# Reviewing a minibinder against a HicB-like antitoxin

An aspartate on one of the target's helices stood out at this site, with lysine, histidine, arginine and isoleucine side chains from the starting binder gathered around it. The target was a HicB-like antitoxin domain-containing protein from Lactobacillaceae, and the binder was a 92-residue miniprotein. All structures and binding effects here were computed, not measured.

Target sequence: MKKPNVVSYPAIFDNQNNEGYYTVTFPDIPDTVSQGKTLEEAIHEAPDAIAIALPDYEKYPHSSDIQQIQAKNPDKIVRMVSVNMNAKM

Starting binder: SEEEIVREALRVAKKLHRVSIKLAEAEKGPPSKETAELEREKEELRQELDRLMRELGVKPLAPGENSGLLIYDMVKYARENYPELLKEYGYQ

The two are predicted to dock like this:
């Protein structure tokens, strides 16, 4: 039985110009993006973006303070996204 | 075969993301020859991944040529259609 390896990162959910989808970005994880047609779908898909990105790191990036990220993005939805790296892939 | 194209696309996607990580680290410092080389390599890999995805008929949910979106959509296609190949490409 593998030990859980849960990591968490703030994610920014952006429904830019109401184009009918949300784009999810991670300020701490460069070039890591996912999407969903609704907020619910975008939240559901966001852990997979982390799971895809983190195996390429020798050391996982630092996870920022969500309150600081939200303060810089007042008009966007900011949530912590968690994934068990041992359960993905 | 389609499976061979998917294998190549996953290989390219993984390399593209690794170059993106290196570039992000290099960009913390001053502009350099290394930064320029990484930028060029990233764009070459993005174009190759895009080409392979077009050959597979894989299109992103939203318009754009962002490397992160290409990687995400390629892995999602592979998870849905070739899940055993994802295990081979070291998603740990």
């Amino acid at each position: 039985m593998k030990k859980p390896n849960v990591v968490s990162y703030p994610a920014i959910f952006d429904n830019q110009n109401n184009e009918g989808y949300y784009t999810v970005t991670f300020p701490d994880i460069p070039d890591t993006v996912s999407q969903g047609k609704t907020l619910e779908e975008a939240i559901h898909e966001a852990p997979d973006a982390i799971a895809i990105a983190l195996p390429d790191y020798e050391k996982y990036p630092h996870s920022s303070d969500i309150q600081q990220i939200q303060a810089k993005n007042p008009d966007k939805i900011v949530r912590m996204v968690s994934v068990n790296m041992n359960a993905k892939m | 075969s389609e499976e061979e194209i998917v294998r190549e696309a996953l290989r390219v996607a993984k390399k593209l993301h690794r170059v993106s990580i290196k570039l992000a680290e290099a960009e913390k410092g001053p502009p350099s020859k290394e930064t320029a080389e990484l930028e060029r390599e990233k764009e070459e890999l993005r174009q190759e991944l895009d080409r392979l995805m077009r050959e597979l008929g894989v299109k992103p949910l939203a318009p754009g040529e962002n490397s992160g979106l290409l990687i995400y959509d390629m892995v999602k296609y592979a998870r849905e259609n070739y899940p055993e190949l994802l295990k081979e490409y070291g998603y740990q």

That aspartate was D56, and it faced binder helix 1. Helix 2 reached the target's D31, a connecting loop lay along the target strand around Q35, and helix 3 and the tail met the target's E45, D48 and I52. Each design was compared with the baseline, the best sequence up to that point. All replacements were in the binder.

## Helix 1 and the connecting loop

H17N, in helix 1, had a strongly positive predicted effect and became the baseline. The histidine had rested against the target's A53 and D56, with a hydrogen bond to D56. Asparagine kept that bond and added one to the backbone of A53, although the binder's S20 lost its bond to the target's D31. The compact amide probably fitted the polar groups on this helix better than the ring had.

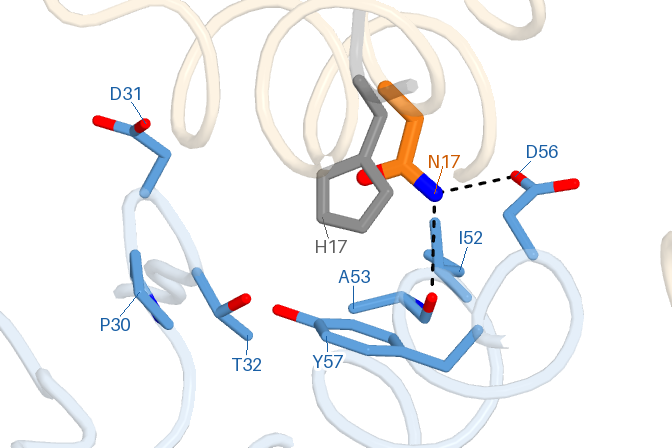
H17N near the target's A53 and D56, with the old side chain in gray, the new one in orange and target residues in blue. Dashes in these pictures mark polar contacts in a single prediction; the discussion ignores those that don't recur across predictions.

With P60V, the binder was predicted to bind more tightly, and the valine was carried forward. Neither residue at this loop position made lasting contact with the target, so the contacts did not explain the gain. Removing proline's backbone constraint may have helped the loop settle.

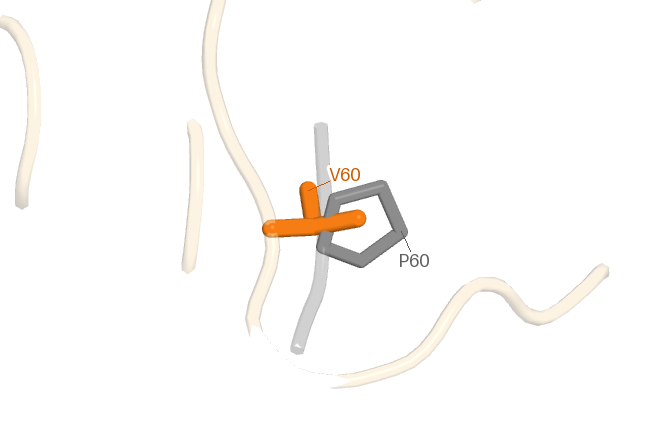
P60V, with no target residue close enough to be drawn.

S20A/N66A was less likely to bind, by the model, and was dropped. Position 20 in helix 1 only grazed the target's D31 as either residue. In the loop, N66 had brushed D31 and V33, and alanine lost that touch. Removing polar groups beside an aspartate may have been costly, but the two replacements could not be judged separately.

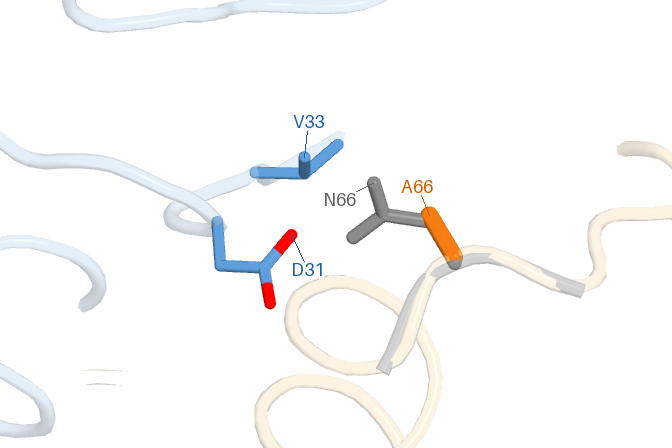
N66A beside the target's D31 and V33.

N17Q/I21L was predicted to bind much more weakly and was rejected. Both positions lay in helix 1. Glutamine kept the hydrogen bonds to the target's A53 and D56 and also reached I52, while leucine met D56 and Y57 just as isoleucine had. The contacts offered no clear cause. The longer amide or the differently branched leucine could have strained the fit.

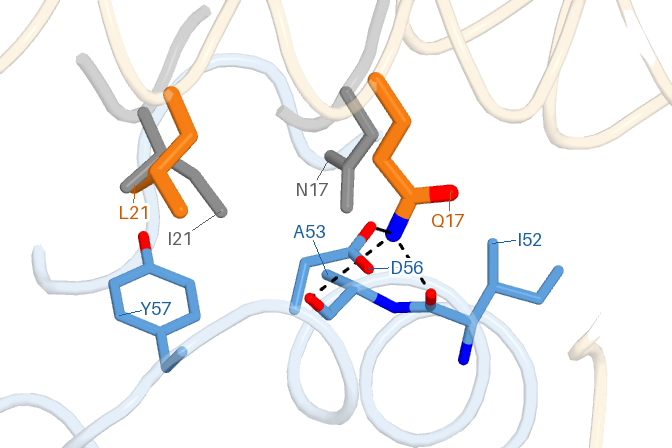
N17Q/I21L with the target's I52, A53, D56 and Y57.

## The tail and helix 2

For K59E/Y91F the predicted effect was positive, and both replacements entered the baseline. Loop position 59 stayed clear of the target with either charge. In the tail, phenylalanine lay against the target's I52 as tyrosine had, and the binder's S20 moved into closer contact with D31. A ring without a hydroxyl may have suited the nonpolar I52, though neither replacement was tested alone.

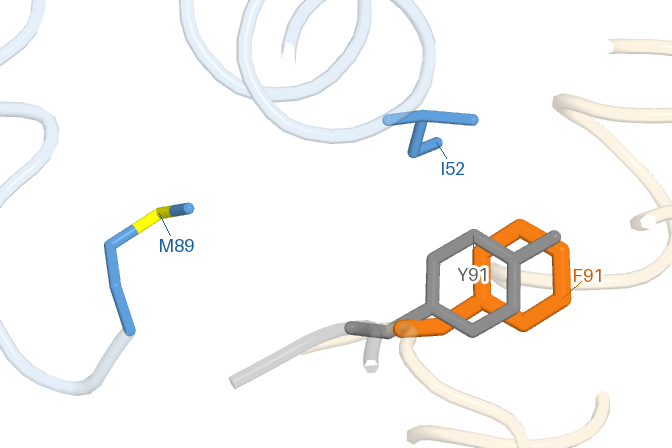
Y91F next to the target's I52 and M89.

K42I, in helix 2, made binding far less likely by the model, so lysine stayed. K42 had formed a salt bridge with the target's D31. The shorter, uncharged isoleucine made no lasting contact, and the binder's Y72 also came away from the target's V33.

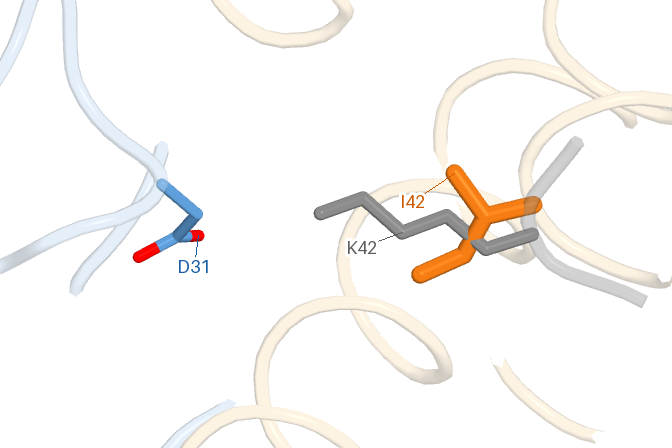
K42I and the target's D31.

K42T had a strongly negative predicted effect and was discarded too. The salt bridge to D31 again vanished, and other binder contacts went with it, including N17's bond to the target's A53 backbone. Since neither a nonpolar nor a small polar residue could stand in, lysine's reach and positive charge probably both mattered.

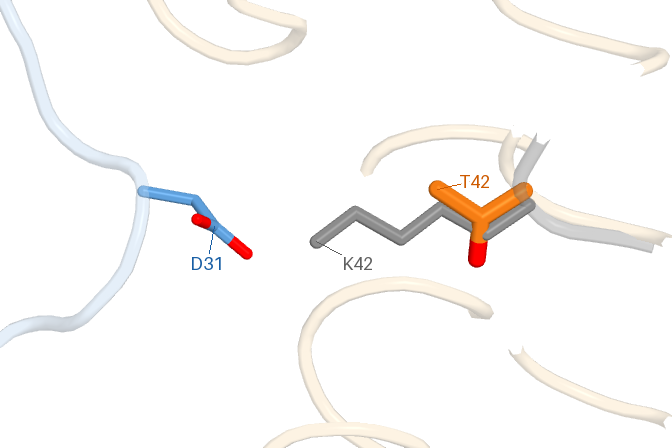
K42T and the target's D31.

## The loop, the tail and the start of helix 3

A62L was predicted to weaken binding sharply and was not kept. This loop alanine had touched the target's Y21 while its backbone formed a hydrogen bond with Q35. Leucine still reached Y21, but the bond was gone, and the neighboring L61 left the target's G36. The added bulk seemed to hold the loop off the strand.

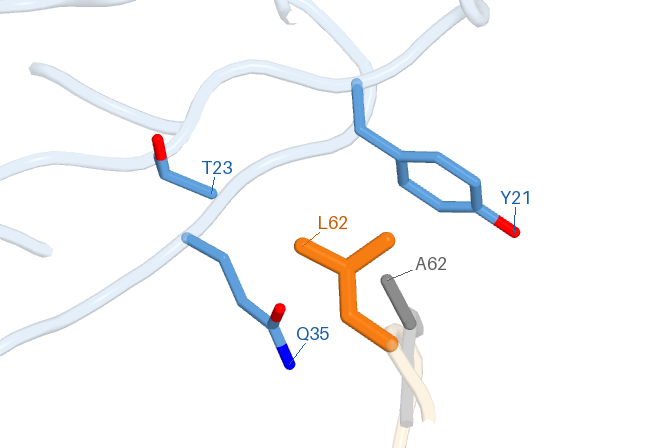
A62L among the target's Y21, T23 and Q35.

The predicted effect of N66K was negative, leaving the baseline unchanged. Asparagine had lightly touched the target's D31 and V33, whereas lysine skimmed only V33 and formed no salt bridge with the aspartate. The binder's Y72 shifted from V33 to A49. A positive charge near D31 was apparently not useful unless it was placed to pair with it.

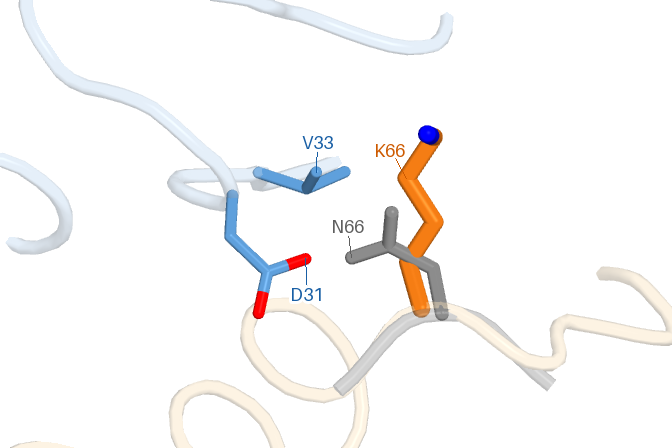
N66K near the target's D31 and V33.

Q92A left predicted binding essentially unchanged, and glutamine was retained. This terminal residue had lain against the target's K88 and M89 and formed a hydrogen bond with the K88 backbone. Alanine gave all of that up at no evident cost, suggesting that these contacts at the chain's end contributed little.

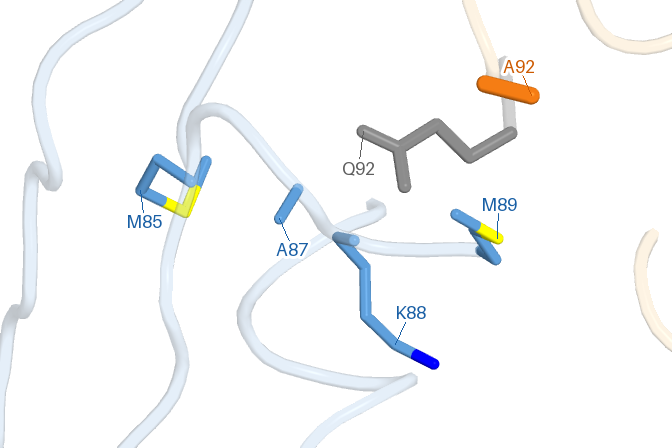
Q92A with the target's M85, A87, K88 and M89.

A62I/D73V was predicted to bind more weakly and was set aside. Isoleucine in the loop touched the target's Y21 and T23 but lost the backbone bond to Q35, and the binder's L61 withdrew from Y21 and G36. Valine in helix 3 only just reached Q35, where aspartate had made no lasting contact. The pattern echoed A62L and pointed to crowding at position 62, although D73V's share was unknown.

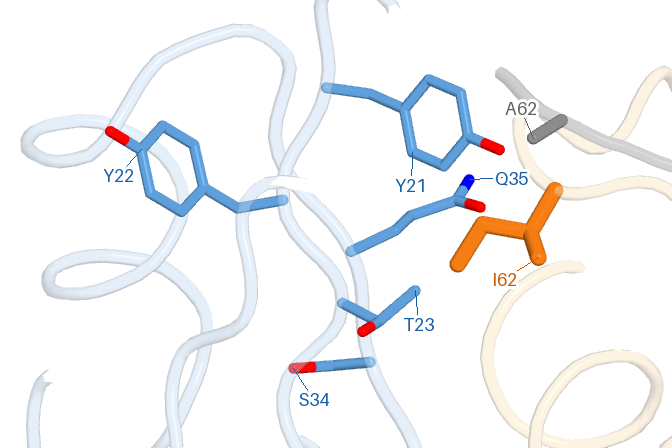
A62I with the target's Y21, T23, S34 and Q35.

By the model, L61S/Q92W was much less likely to bind, and neither replacement was adopted. The loop's L61 had covered the target's Y21, Q35 and G36, while serine scarcely reached Q35. The adjacent A62 also lost its hold on Y21 and Q35. Tryptophan at the terminus kept contact with K88 and M89 but lost the hydrogen bond. Given the tolerance of Q92A, losing leucine was the likelier cause, though a penalty from tryptophan could not be excluded.

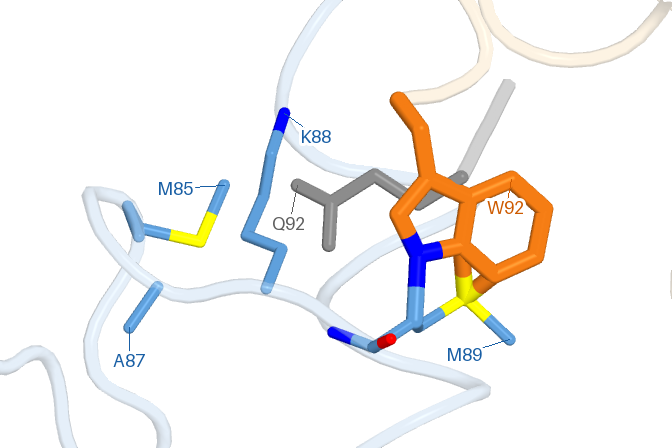
Q92W with the target's M85, A87, K88 and M89.

## Helix 3 and the neighboring surfaces

Y72T, in helix 3, had a negative predicted effect, and tyrosine remained. Its ring had lain across the target's V33 and S34, with a hydrogen bond to E45. Threonine instead bonded to the V33 backbone and touched I52. These new contacts apparently could not make up for a side chain long enough to link the target's strand and helix.

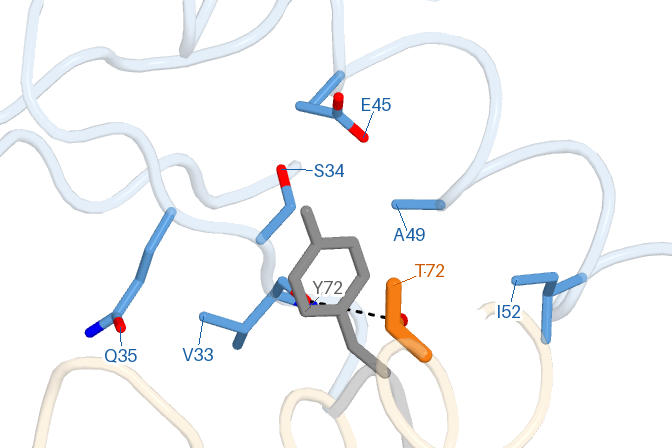
Y72T among the target's V33, S34, E45 and I52.

With L69F, predicted binding became far weaker, and the design was dropped. Phenylalanine kept this helix 3 leucine's contacts with the target's V33 and Q35 and added T23. However, the binder's L61 lost G36 and its Y72 lost V33. The ring probably displaced its neighbors along the strand, and a new hydrogen bond from the binder's D73 to Q35 did not compensate.

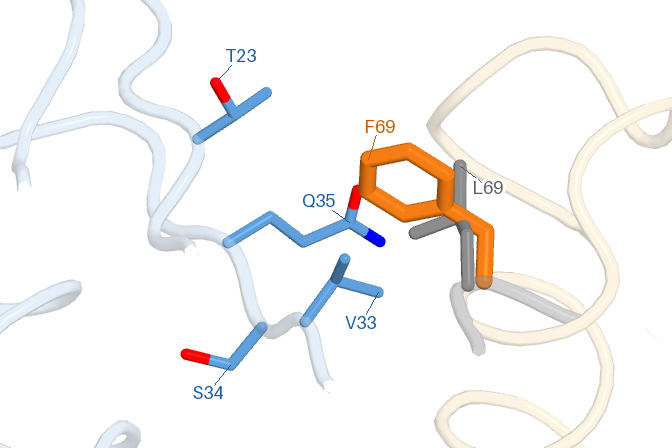
L69F against the target's T23, V33, S34 and Q35.

V75F made binding more likely by the model and joined the baseline. Both residues at this helix 3 position met the target's I52, but the ring presumably covered it more fully. Around it, the binder's K14 traded close contact with D56 for a hydrogen bond to the I52 backbone, Y72 reached Q35, and R79 gained a salt bridge with E45.

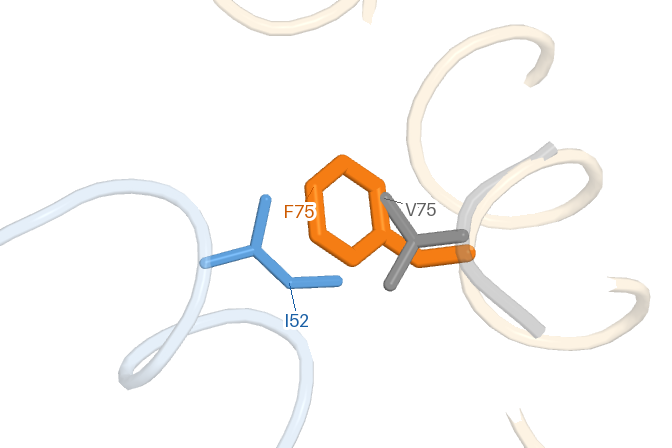
V75F beside the target's I52.

Y89Q, in the tail, was predicted to loosen binding and was not carried forward. Tyrosine had only grazed the target's K88, and glutamine made no lasting contact. Yet the binder's F91 lost the target's A51, and its K14 and Q92 lost their bonds to the I52 and K88 backbones. The tyrosine may have helped hold the tail in position.

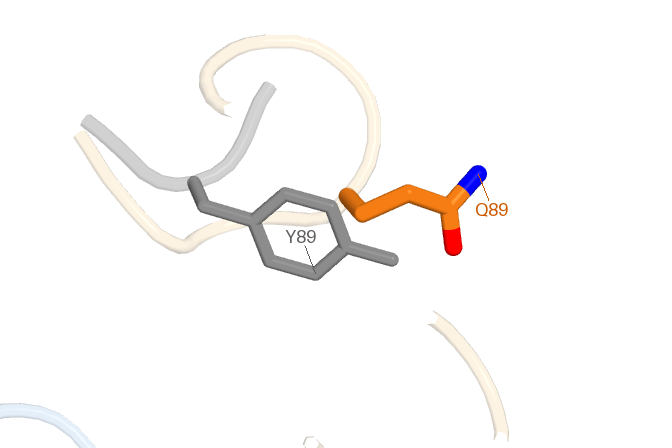
Y89Q, with the old binder laid onto the new pose and no target residue close enough to be drawn.

For N17I, back in helix 1, the predicted effect was strongly negative, so asparagine stayed. Isoleucine touched the target's I52 and D56 but could not supply the hydrogen bonds to D56 and the A53 backbone. The binder's K14 also lost its bond to I52. Taken with the histidine and glutamine designs, this suggested a need for a side chain that was both polar and short.

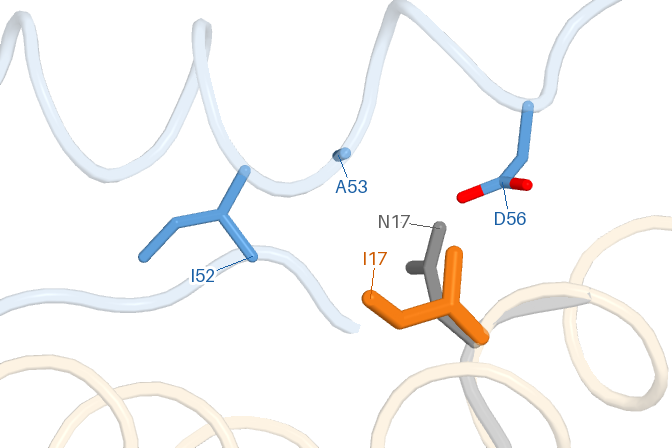
N17I with the target's I52, A53 and D56.

## The assembled interface

The best design carried H17N/K59E/P60V/V75F/Y91F. It was predicted to bind much more tightly than the starting binder, and its interface was modelled with confidence.

Final binder: SEEEIVREALRVAKKLNRVSIKLAEAEKGPPSKETAELEREKEELRQELDRLMRELGVEVLAPGENSGLLIYDMFKYARENYPELLKEYGFQ

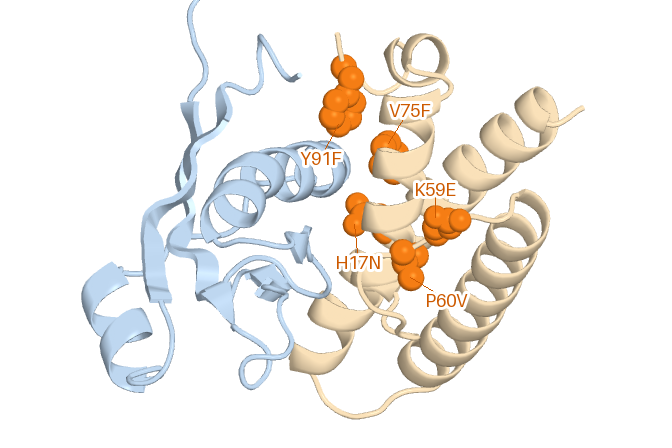
The final complex, with the target in pale blue, the binder in pale orange and side chains that differ from the start as orange spheres.

The predictions favored precise polar partners for the target's aspartates. At D56, this meant a short amide at binder position 17 that also bonded to the A53 backbone, supported by K14, R18 and I21. At D31, it meant the long, positively charged K42.

Along the target's strand, the preferred arrangement was leucine at binder positions 61 and 69, a small alanine at 62, and Y72 reaching across to E45. Beside the target's I52, the predictions favored phenylalanine at binder position 75, accompanied by F91, with R79 pairing with E45 and D48. They also preferred V60, N66 and Y89 in the binder despite little direct contact, while position 92 tolerated alanine.

The changes to avoid, by the model, were extra bulk at binder positions 62 and 69, a nonpolar residue at 17, loss of the lysine at 42, and shortening of Y72 or, probably, L61.